The target was a bacterial T6SS immunity protein Tdi1 C-terminal domain-containing protein.

Target sequence: MALSWNDLTCTPDAEAIEALAESWRWRVGDAFTPLVFTAFGDMFYEADEGGIFWLNTGTAELERVAESVEGFNNLLREEVAEDWLLPGLVEALIEAGKTRAPGECYTYVTLPVFAEGEYTVENLNPVPAKEHFELTGSVLQQLQDVPDGTNVNIDITH

Starting minibinder sequence: SFEEKAGSDNPEELYEILKKEVKEKEKKGEALNPKYFMAYLIVRERMIREMEERGEEVEELTLKFNLYLSPDRGKKRRRR

The two are predicted to dock like this:
Amino acid sequence: MALSWNDLTCTPDAEAIEALAESWRWRVGDAFTPLVFTAFGDMFYEADEGGIFWLNTGTAELERVAESVEGFNNLLREEVAEDWLLPGLVEALIEAGKTRAPGECYTYVTLPVFAEGEYTVENLNPVPAKEHFELTGSVLQQLQDVPDGTNVNIDITH
Amino acid sequence: SFEEKAGSDNPEELYEILKKEVKEKEKKGEALNPKYFMAYLIVRERMIREMEERGEEVEELTLKFNLYLSPDRGKKRRRR
Repeated sequence: MALSWNDLTCTPDAEAIEALAESWRWRVGDAFTPLVFTAFGDMFYEADEGGIFWLNTGTAELERVAESVEGFNNLLREEVAEDWLLPGLVEALIEAGKTRAPGECYTYVTLPVFAEGEYTVENLNPVPAKEHFELTGSVLQQLQDVPDGTNVNIDITH
Repeated sequence: SFEEKAGSDNPEELYEILKKEVKEKEKKGEALNPKYFMAYLIVRERMIREMEERGEEVEELTLKFNLYLSPDRGKKRRRR
């Protein structure tokens, strides 16, 4: 199967971008410009103070990946981009009939921060990006101070 | 159960089933089935949004899950 850029990315609408900004403010602050969203709802952004960052919305991990947009675009042509875009998993999801509209991303049945959450076709479903951003941002915010390697009772109110 | 009604297209029916399961699990001191983690969250949020848009009162509903937070928070799976 030949994958396109549209297969590997997501195009959230303005409402979804606003939801990300609100639900993820605790992690990324207010001073950023989105560049690319992956099929899994991760965000590459340019920080106002400089640098290109990858936000993993399944784990809340935040990483500087390049110093400039030009450097980032060069990295997208490299093998390292496969760790971000997961093209083999995207291909498997499409082959399983899990298709997406441009404003949808694959979200997790169980988040990958949990032992039960794996990067598998069975653990991923298409949803509107807005819902993915809201729910992952909320859940991962609650986990930010919880010790690793423990069983947790997660209470999600509202 | 939510599993028995998972084929329903009626969002109000799914939300009522969710509320019933939450109350039943709370009575037993049990957590919700993690197999439906995201589906439970989505059903609740969609119905809350609809009720708020209609000006309807939304009762508080807490979804409780018991999950193991992995030691590296999934970093090995990220390929870095």

Every structure here was predicted, and every outcome was inferred from those predictions rather than measured.

Round 1 introduced Y68E, R78V and R80F into the starting binder, the first reference, and its rank stayed about the same. Strand residue E68 kept the backbone hydrogen bond to target A115 but lost the tyrosine's packing against G149, T150 and N151. In the binder's tail, V78 left target W54, while F80 reached G88, L89 and A92. These gains and losses may have cancelled, and the reference was retained.

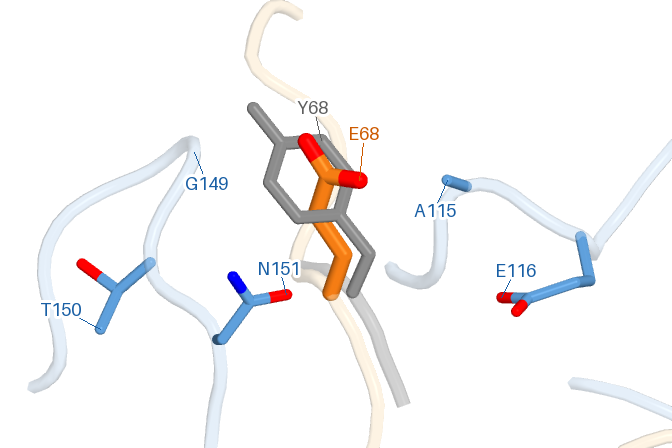
Y68E beside target A115 and G149 to N151, with the old side chain gray, the new one orange and target residues blue. Throughout, dashed lines are the polar contacts of just the one model drawn; the text counts only contacts that most of the models share.

Round 2 tried R46K and R79L, which underperformed in silico. On the binder's second helix, R46 had formed a salt bridge with target E131, which the shorter lysine hardly reached. Tail position 79 only grazed target D83 with either side chain, so the lost bridge was the likelier cause, although other tail contacts also shifted.

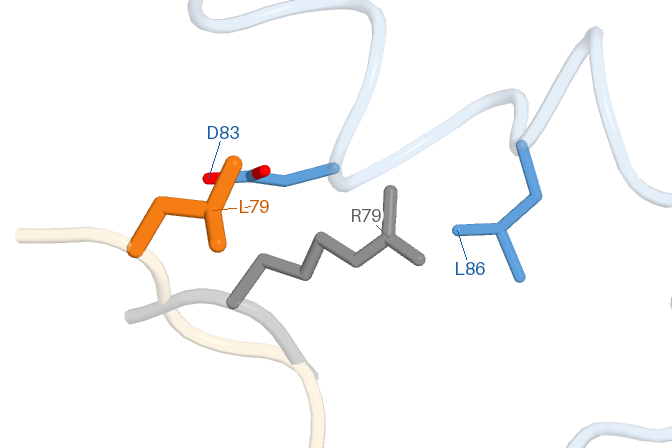
R79L near target D83 and L86.

F65M, S70I and P71R, in round 3, were computed to be roughly neutral and were not kept. Binder positions 65 and 70 preserved their backbone bonds, and I70 added packing against target F114 and A115. R71 took over hydrogen bonds that binder R73 had made to the backbone of target L143 and V146, suggesting an exchange more than a gain.

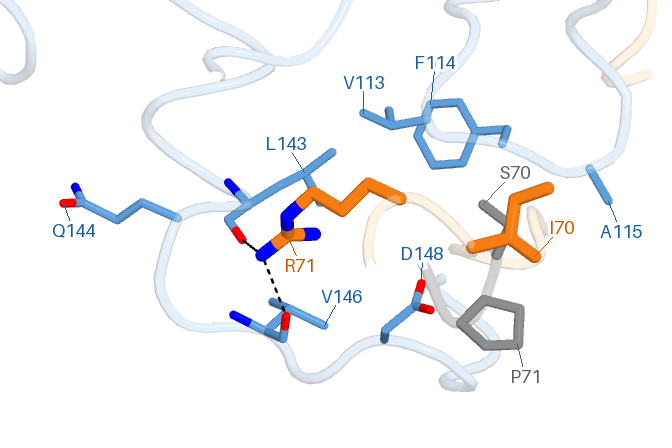
S70I and P71R with target V113 to A115, L143, V146 and D148.

In round 4, M38Y with L61Q ranked lower. The flexible M38 had lain against target Y108, V109 and L135, with a backbone bond to V109, whereas tyrosine kept only the V109 packing. A rigid ring probably fitted this hydrophobic patch poorly, and a new backbone bond from loop residue Q61 to target H158 did not rescue the pair.

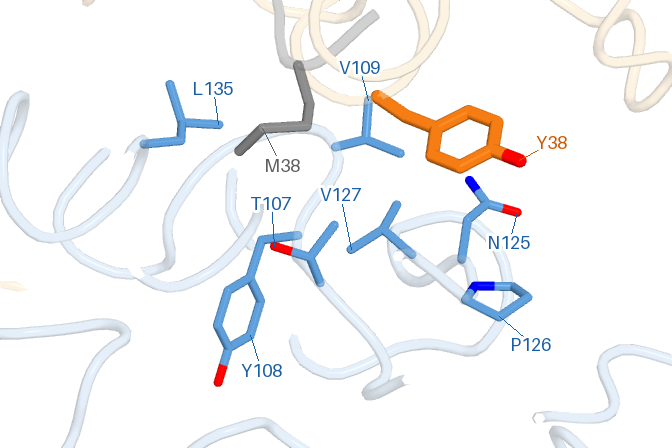
M38Y among target Y108, V109 and L135.

Round 5 combined R44Y and L67Q and was computed to be strongly unfavorable. Helix residue R44 had contacted target I156 and H158, while strand residue L67 rested against F114 and E116. The variant could not be placed reliably, so its contacts were unknown. A polar amide beside target F114 was one plausible liability.

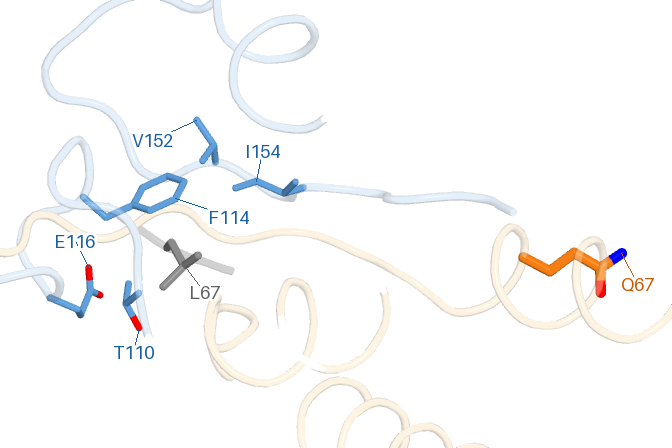
L67Q near target F114, E116 and V152, with the variant laid onto the earlier design's pose.

L67Y and Y68H followed in round 6 and underperformed in silico. In the reference, these strand neighbors made backbone bonds to target V152 and A115, respectively, linking two segments of the target. The new binding mode was again uncertain, leaving the failure without a clear structural explanation.

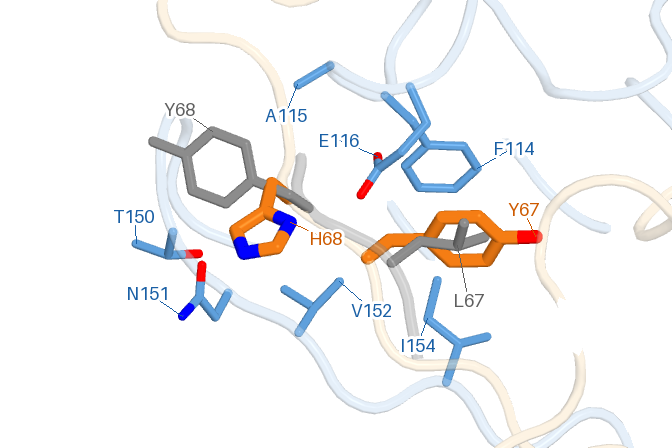
L67Y and Y68H with target F114 to E116 and T150 to V152.

Round 7 paired F37A with R44Y, and the design ranked lower. The ring of F37 had packed against target V109, L111 and V139, but alanine merely brushed V109. Y44 touched target H158 without the arginine's hydrogen bond to I156. Lost hydrophobic burial was a likely cost, though neither mutation was tested alone.

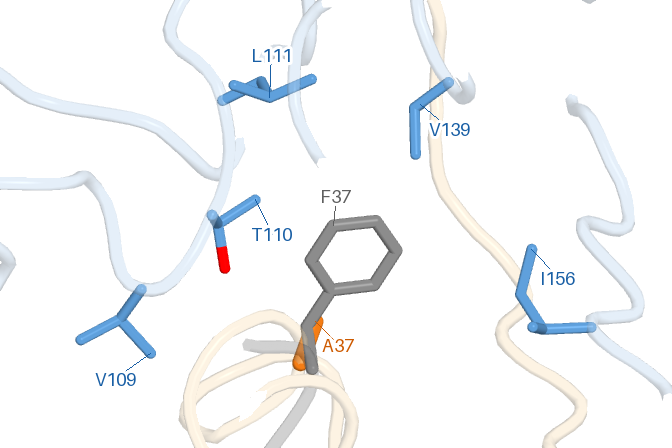
F37A facing target V109, L111 and V139.

With F37M and L61I, round 8 ranked level with the reference, which stayed in place. Methionine packed against target F114 and V139, and binder M38 picked up L111, while position 61 remained peripheral. A sizeable hydrophobic side chain apparently sufficed at 37, even without a ring.

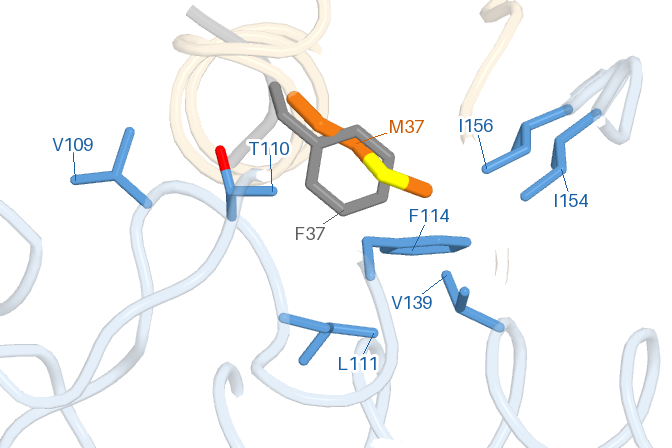
F37M among target V109, L111, F114 and V139.

Round 9 brought R46K, S70N and R73V, together computed to be unfavorable. Lysine again lost the salt bridge to target E131. Loop residue V73 could supply neither the arginine's bridge to target D148 nor its hydrogen bonds to the backbone of L143 and V146. These polar losses probably outweighed the added packing of N70 against target A115.

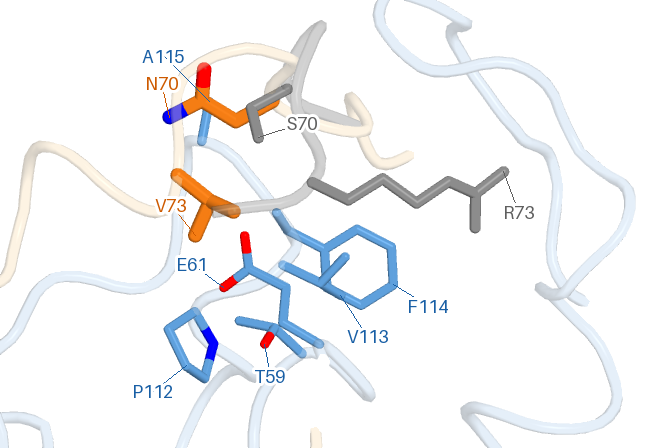
R73V and S70N near target T59, V113 and A115, with the old binder laid onto the new pose.

In round 10, I42K and Y68F underperformed in silico. Helix residue K42 gained a salt bridge to target E131, while F68 kept its backbone bond but lost packing against target A115, T150 and N151. The contacts did not settle the cause, although a charge close to the hydrophobic target L135 may have been costly.

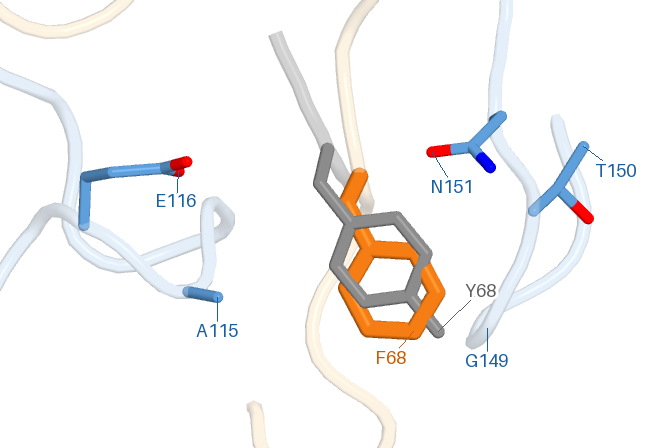
Y68F beside target A115 and G149 to N151.

Round 11 changed the second helix with R44Y, E45R and I48T, and outperformed the reference in silico. E45 had scarcely met the target, whereas R45 formed a salt bridge with E134 and lay against L135. Binder R49 also reached E134. Y44 packed against target T157 and H158 and hydrogen-bonded to the H158 backbone, while T48 maintained contact with that histidine. Reversing a negative charge opposite an acidic helix plausibly helped, but the credit could not be divided. All three mutations entered the new reference.

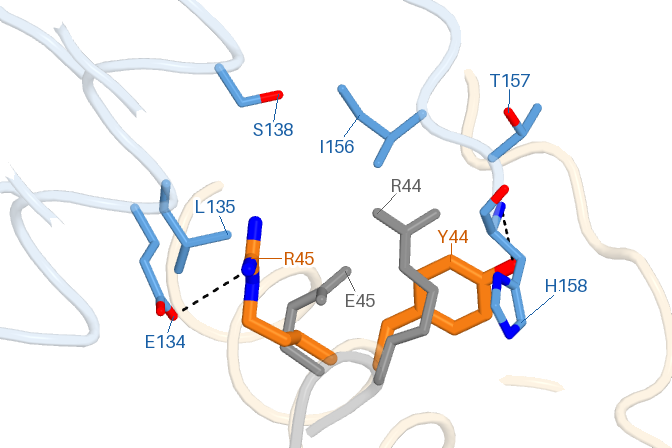
R44Y and E45R with target E134, L135, T157 and H158.

K35D and L67V, in round 12, ranked higher and were carried forward. V67 kept its contact with target F114 and its backbone bond to V152, and added packing against I154, consistent with the preference of β-branched residues for strands. Loop residue D35 sat near the like-charged target E116, an unlikely benefit in itself, although binder F37 gained a backbone bond to target V109.

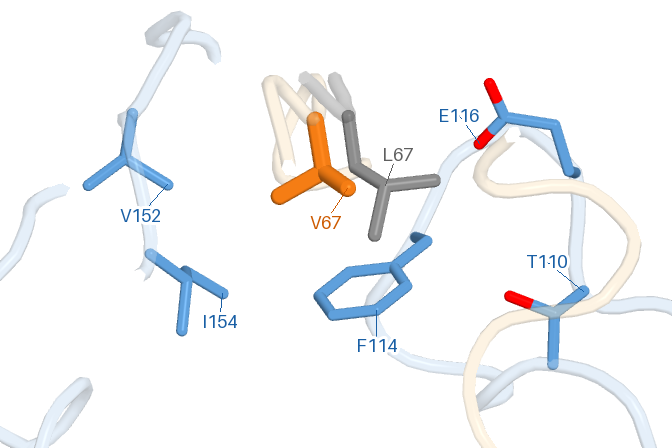
L67V among target F114, V152 and I154.

Round 13 tested D35W and L63Y, which ranked far lower. W35 removed the charge opposition and leaned on target E116, while strand residue Y63 added packing against I156 and H158. Elsewhere, binder F37 lost contact with target T110 and L111, and R46 lost its packing against E131. The bulky rings may have unsettled the helix despite their local gains.

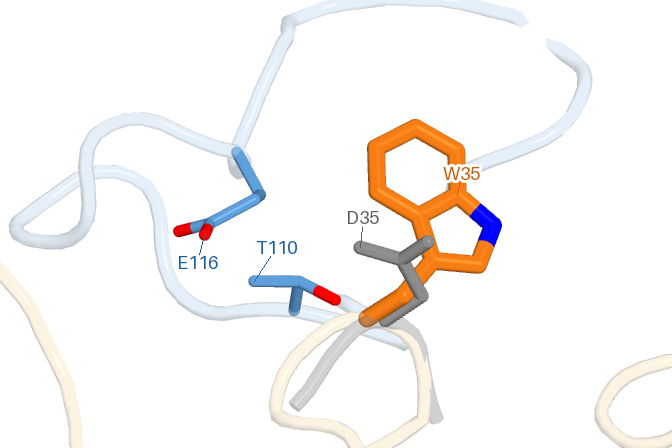
D35W near target T110 and E116.

In round 14, R46F with E52L was computed to be strongly unfavorable. Neither hydrophobic replacement held a lasting contact with the target, so the salt bridge to E131 and the hydrogen bond to H158 both disappeared. This stretch of the binder's helix appeared to need polar side chains.

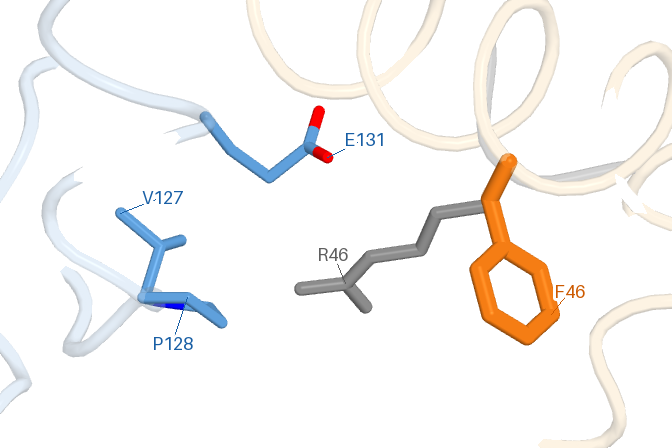
R46F beside target V127, P128 and E131.

R45Y and L61R made up round 15 and underperformed in silico. Y45 packed against target E131, E134 and L135, but offered E134 a hydrogen bond in place of a salt bridge, and binder R49 lost its bridge too. Weaker charge pairing probably mattered more than the backbone bond that R61 gained to target H158.

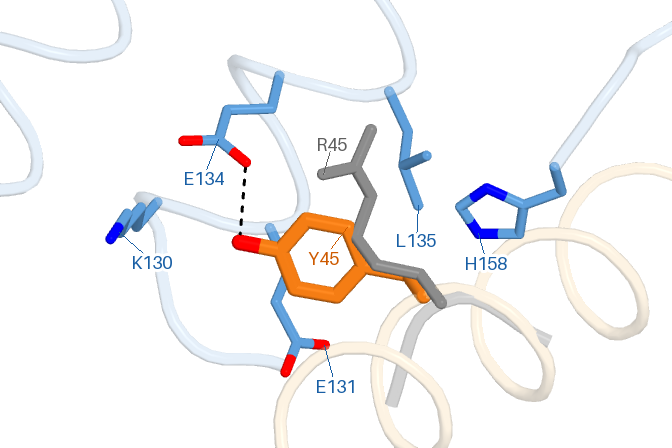
R45Y facing target E131, E134 and L135.

Round 16 applied D35K and Y68E, which were computed to be favorable and gave the next reference. Restoring lysine removed the like-charge pairing with target E116, and its backbone bonded to T110. E68 again gave up packing, while binder S70 and K76 gained hydrogen bonds to the backbone of target G149 and A115, respectively. Since Y68E had earlier been part of a neutral set, relief of repulsion was a reasonable but unproven explanation.

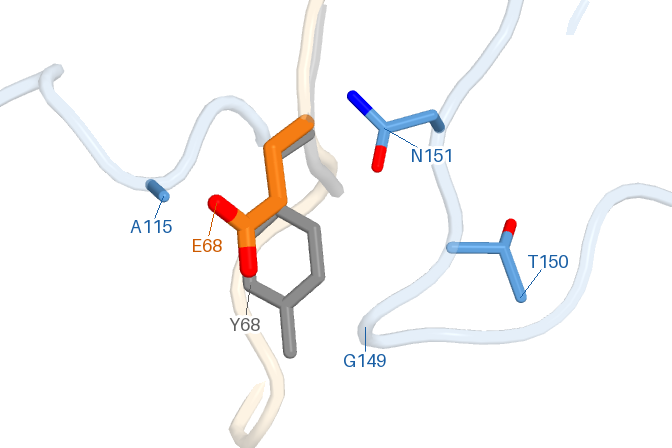
Y68E with target A115, G149, T150 and N151.

In round 17, R49K, L63V and K76R underperformed by a wide margin in silico. K49 lost the bridge to target E134 but remained near the positive K130. The backbone bond of binder position 63 moved from target I156 to I154, and binder Y44, T48 and E52 lost contacts with H158, suggesting displaced strand pairing. R76 traded hydrogen bonds to the backbone of the target's P112 to G117 loop for a D42 salt bridge and more packing. Any of these changes could have contributed.

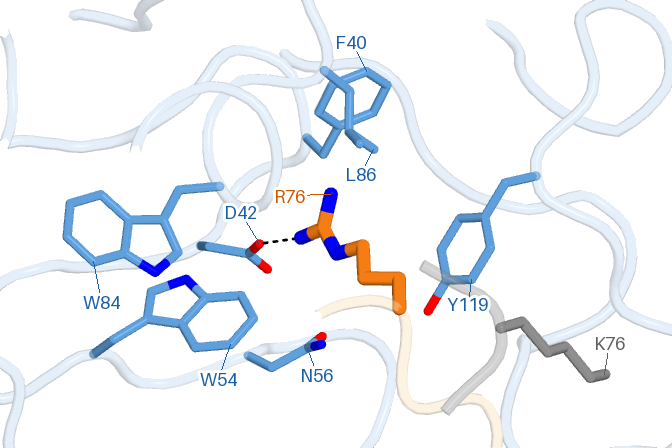
K76R among target D42, W54, L86 and Y119.

Round 18 joined K35Y to L63V, and the result ranked far lower. Y35 preserved the backbone bond to target T110, but V63 again switched its bond from I156 to I154, and binder E52 lost its hold on H158. The recurrence pointed toward L63V, without isolating it.

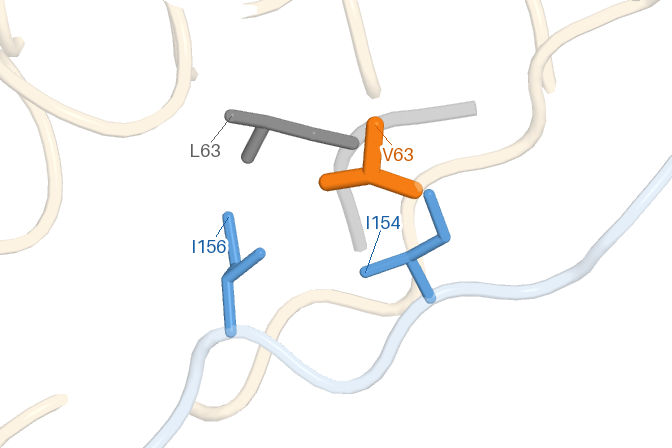
L63V beside target I154 and I156.

The best design overall came from round 16 and carried R44Y, E45R, I48T, L67V and Y68E, with position 35 back at lysine. It ranked far higher than the start, and its interface was predicted with confidence.

Final sequence: SFEEKAGSDNPEELYEILKKEVKEKEKKGEALNPKYFMAYLIVYRRMTREMEERGEEVEELTLKFNVELSPDRGKKRRRR

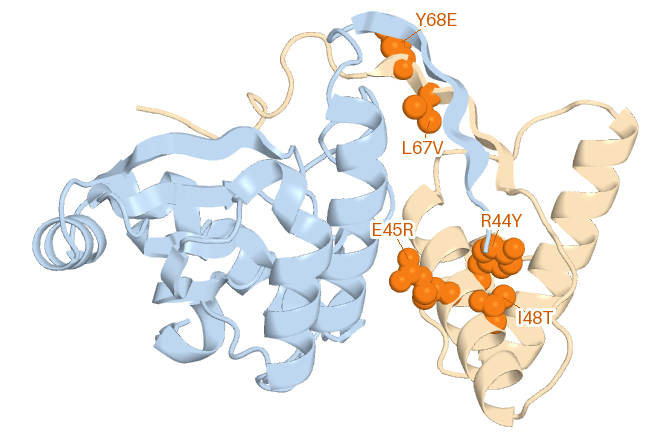
The final complex, with the target pale blue, the binder pale orange and side chains that differ from the start as orange spheres.

The predictions favored a binder helix that was hydrophobic at one end and charged farther along. Binder F37, M38 and L41 covered the patch formed by target V109, L111, L135 and V139. Methionine was tolerated at 37, whereas designs with alanine there or tyrosine at 38 ranked lower. Arginines at 45, 46 and 49 suited target E131 and E134, and every design that replaced one, even with lysine, lost a salt bridge and fell in rank. Binder Y44, T48 and E52 combined packing with hydrogen bonds around the target's terminal H158.

The predictions also favored a binder strand, residues 63 to 69, paired through its backbone with target G149 to I156. It fared best with leucine at 63 and a compact hydrophobic residue at 67, while 68 did not need a ring. Beyond it, the best design kept R73 and K76, whose side chains hydrogen-bonded to the target's backbone. Judging from combined mutations, the choices to avoid were valine or tyrosine at 63, glutamine or tyrosine at 67, and hydrophobic replacements for residues that formed salt bridges.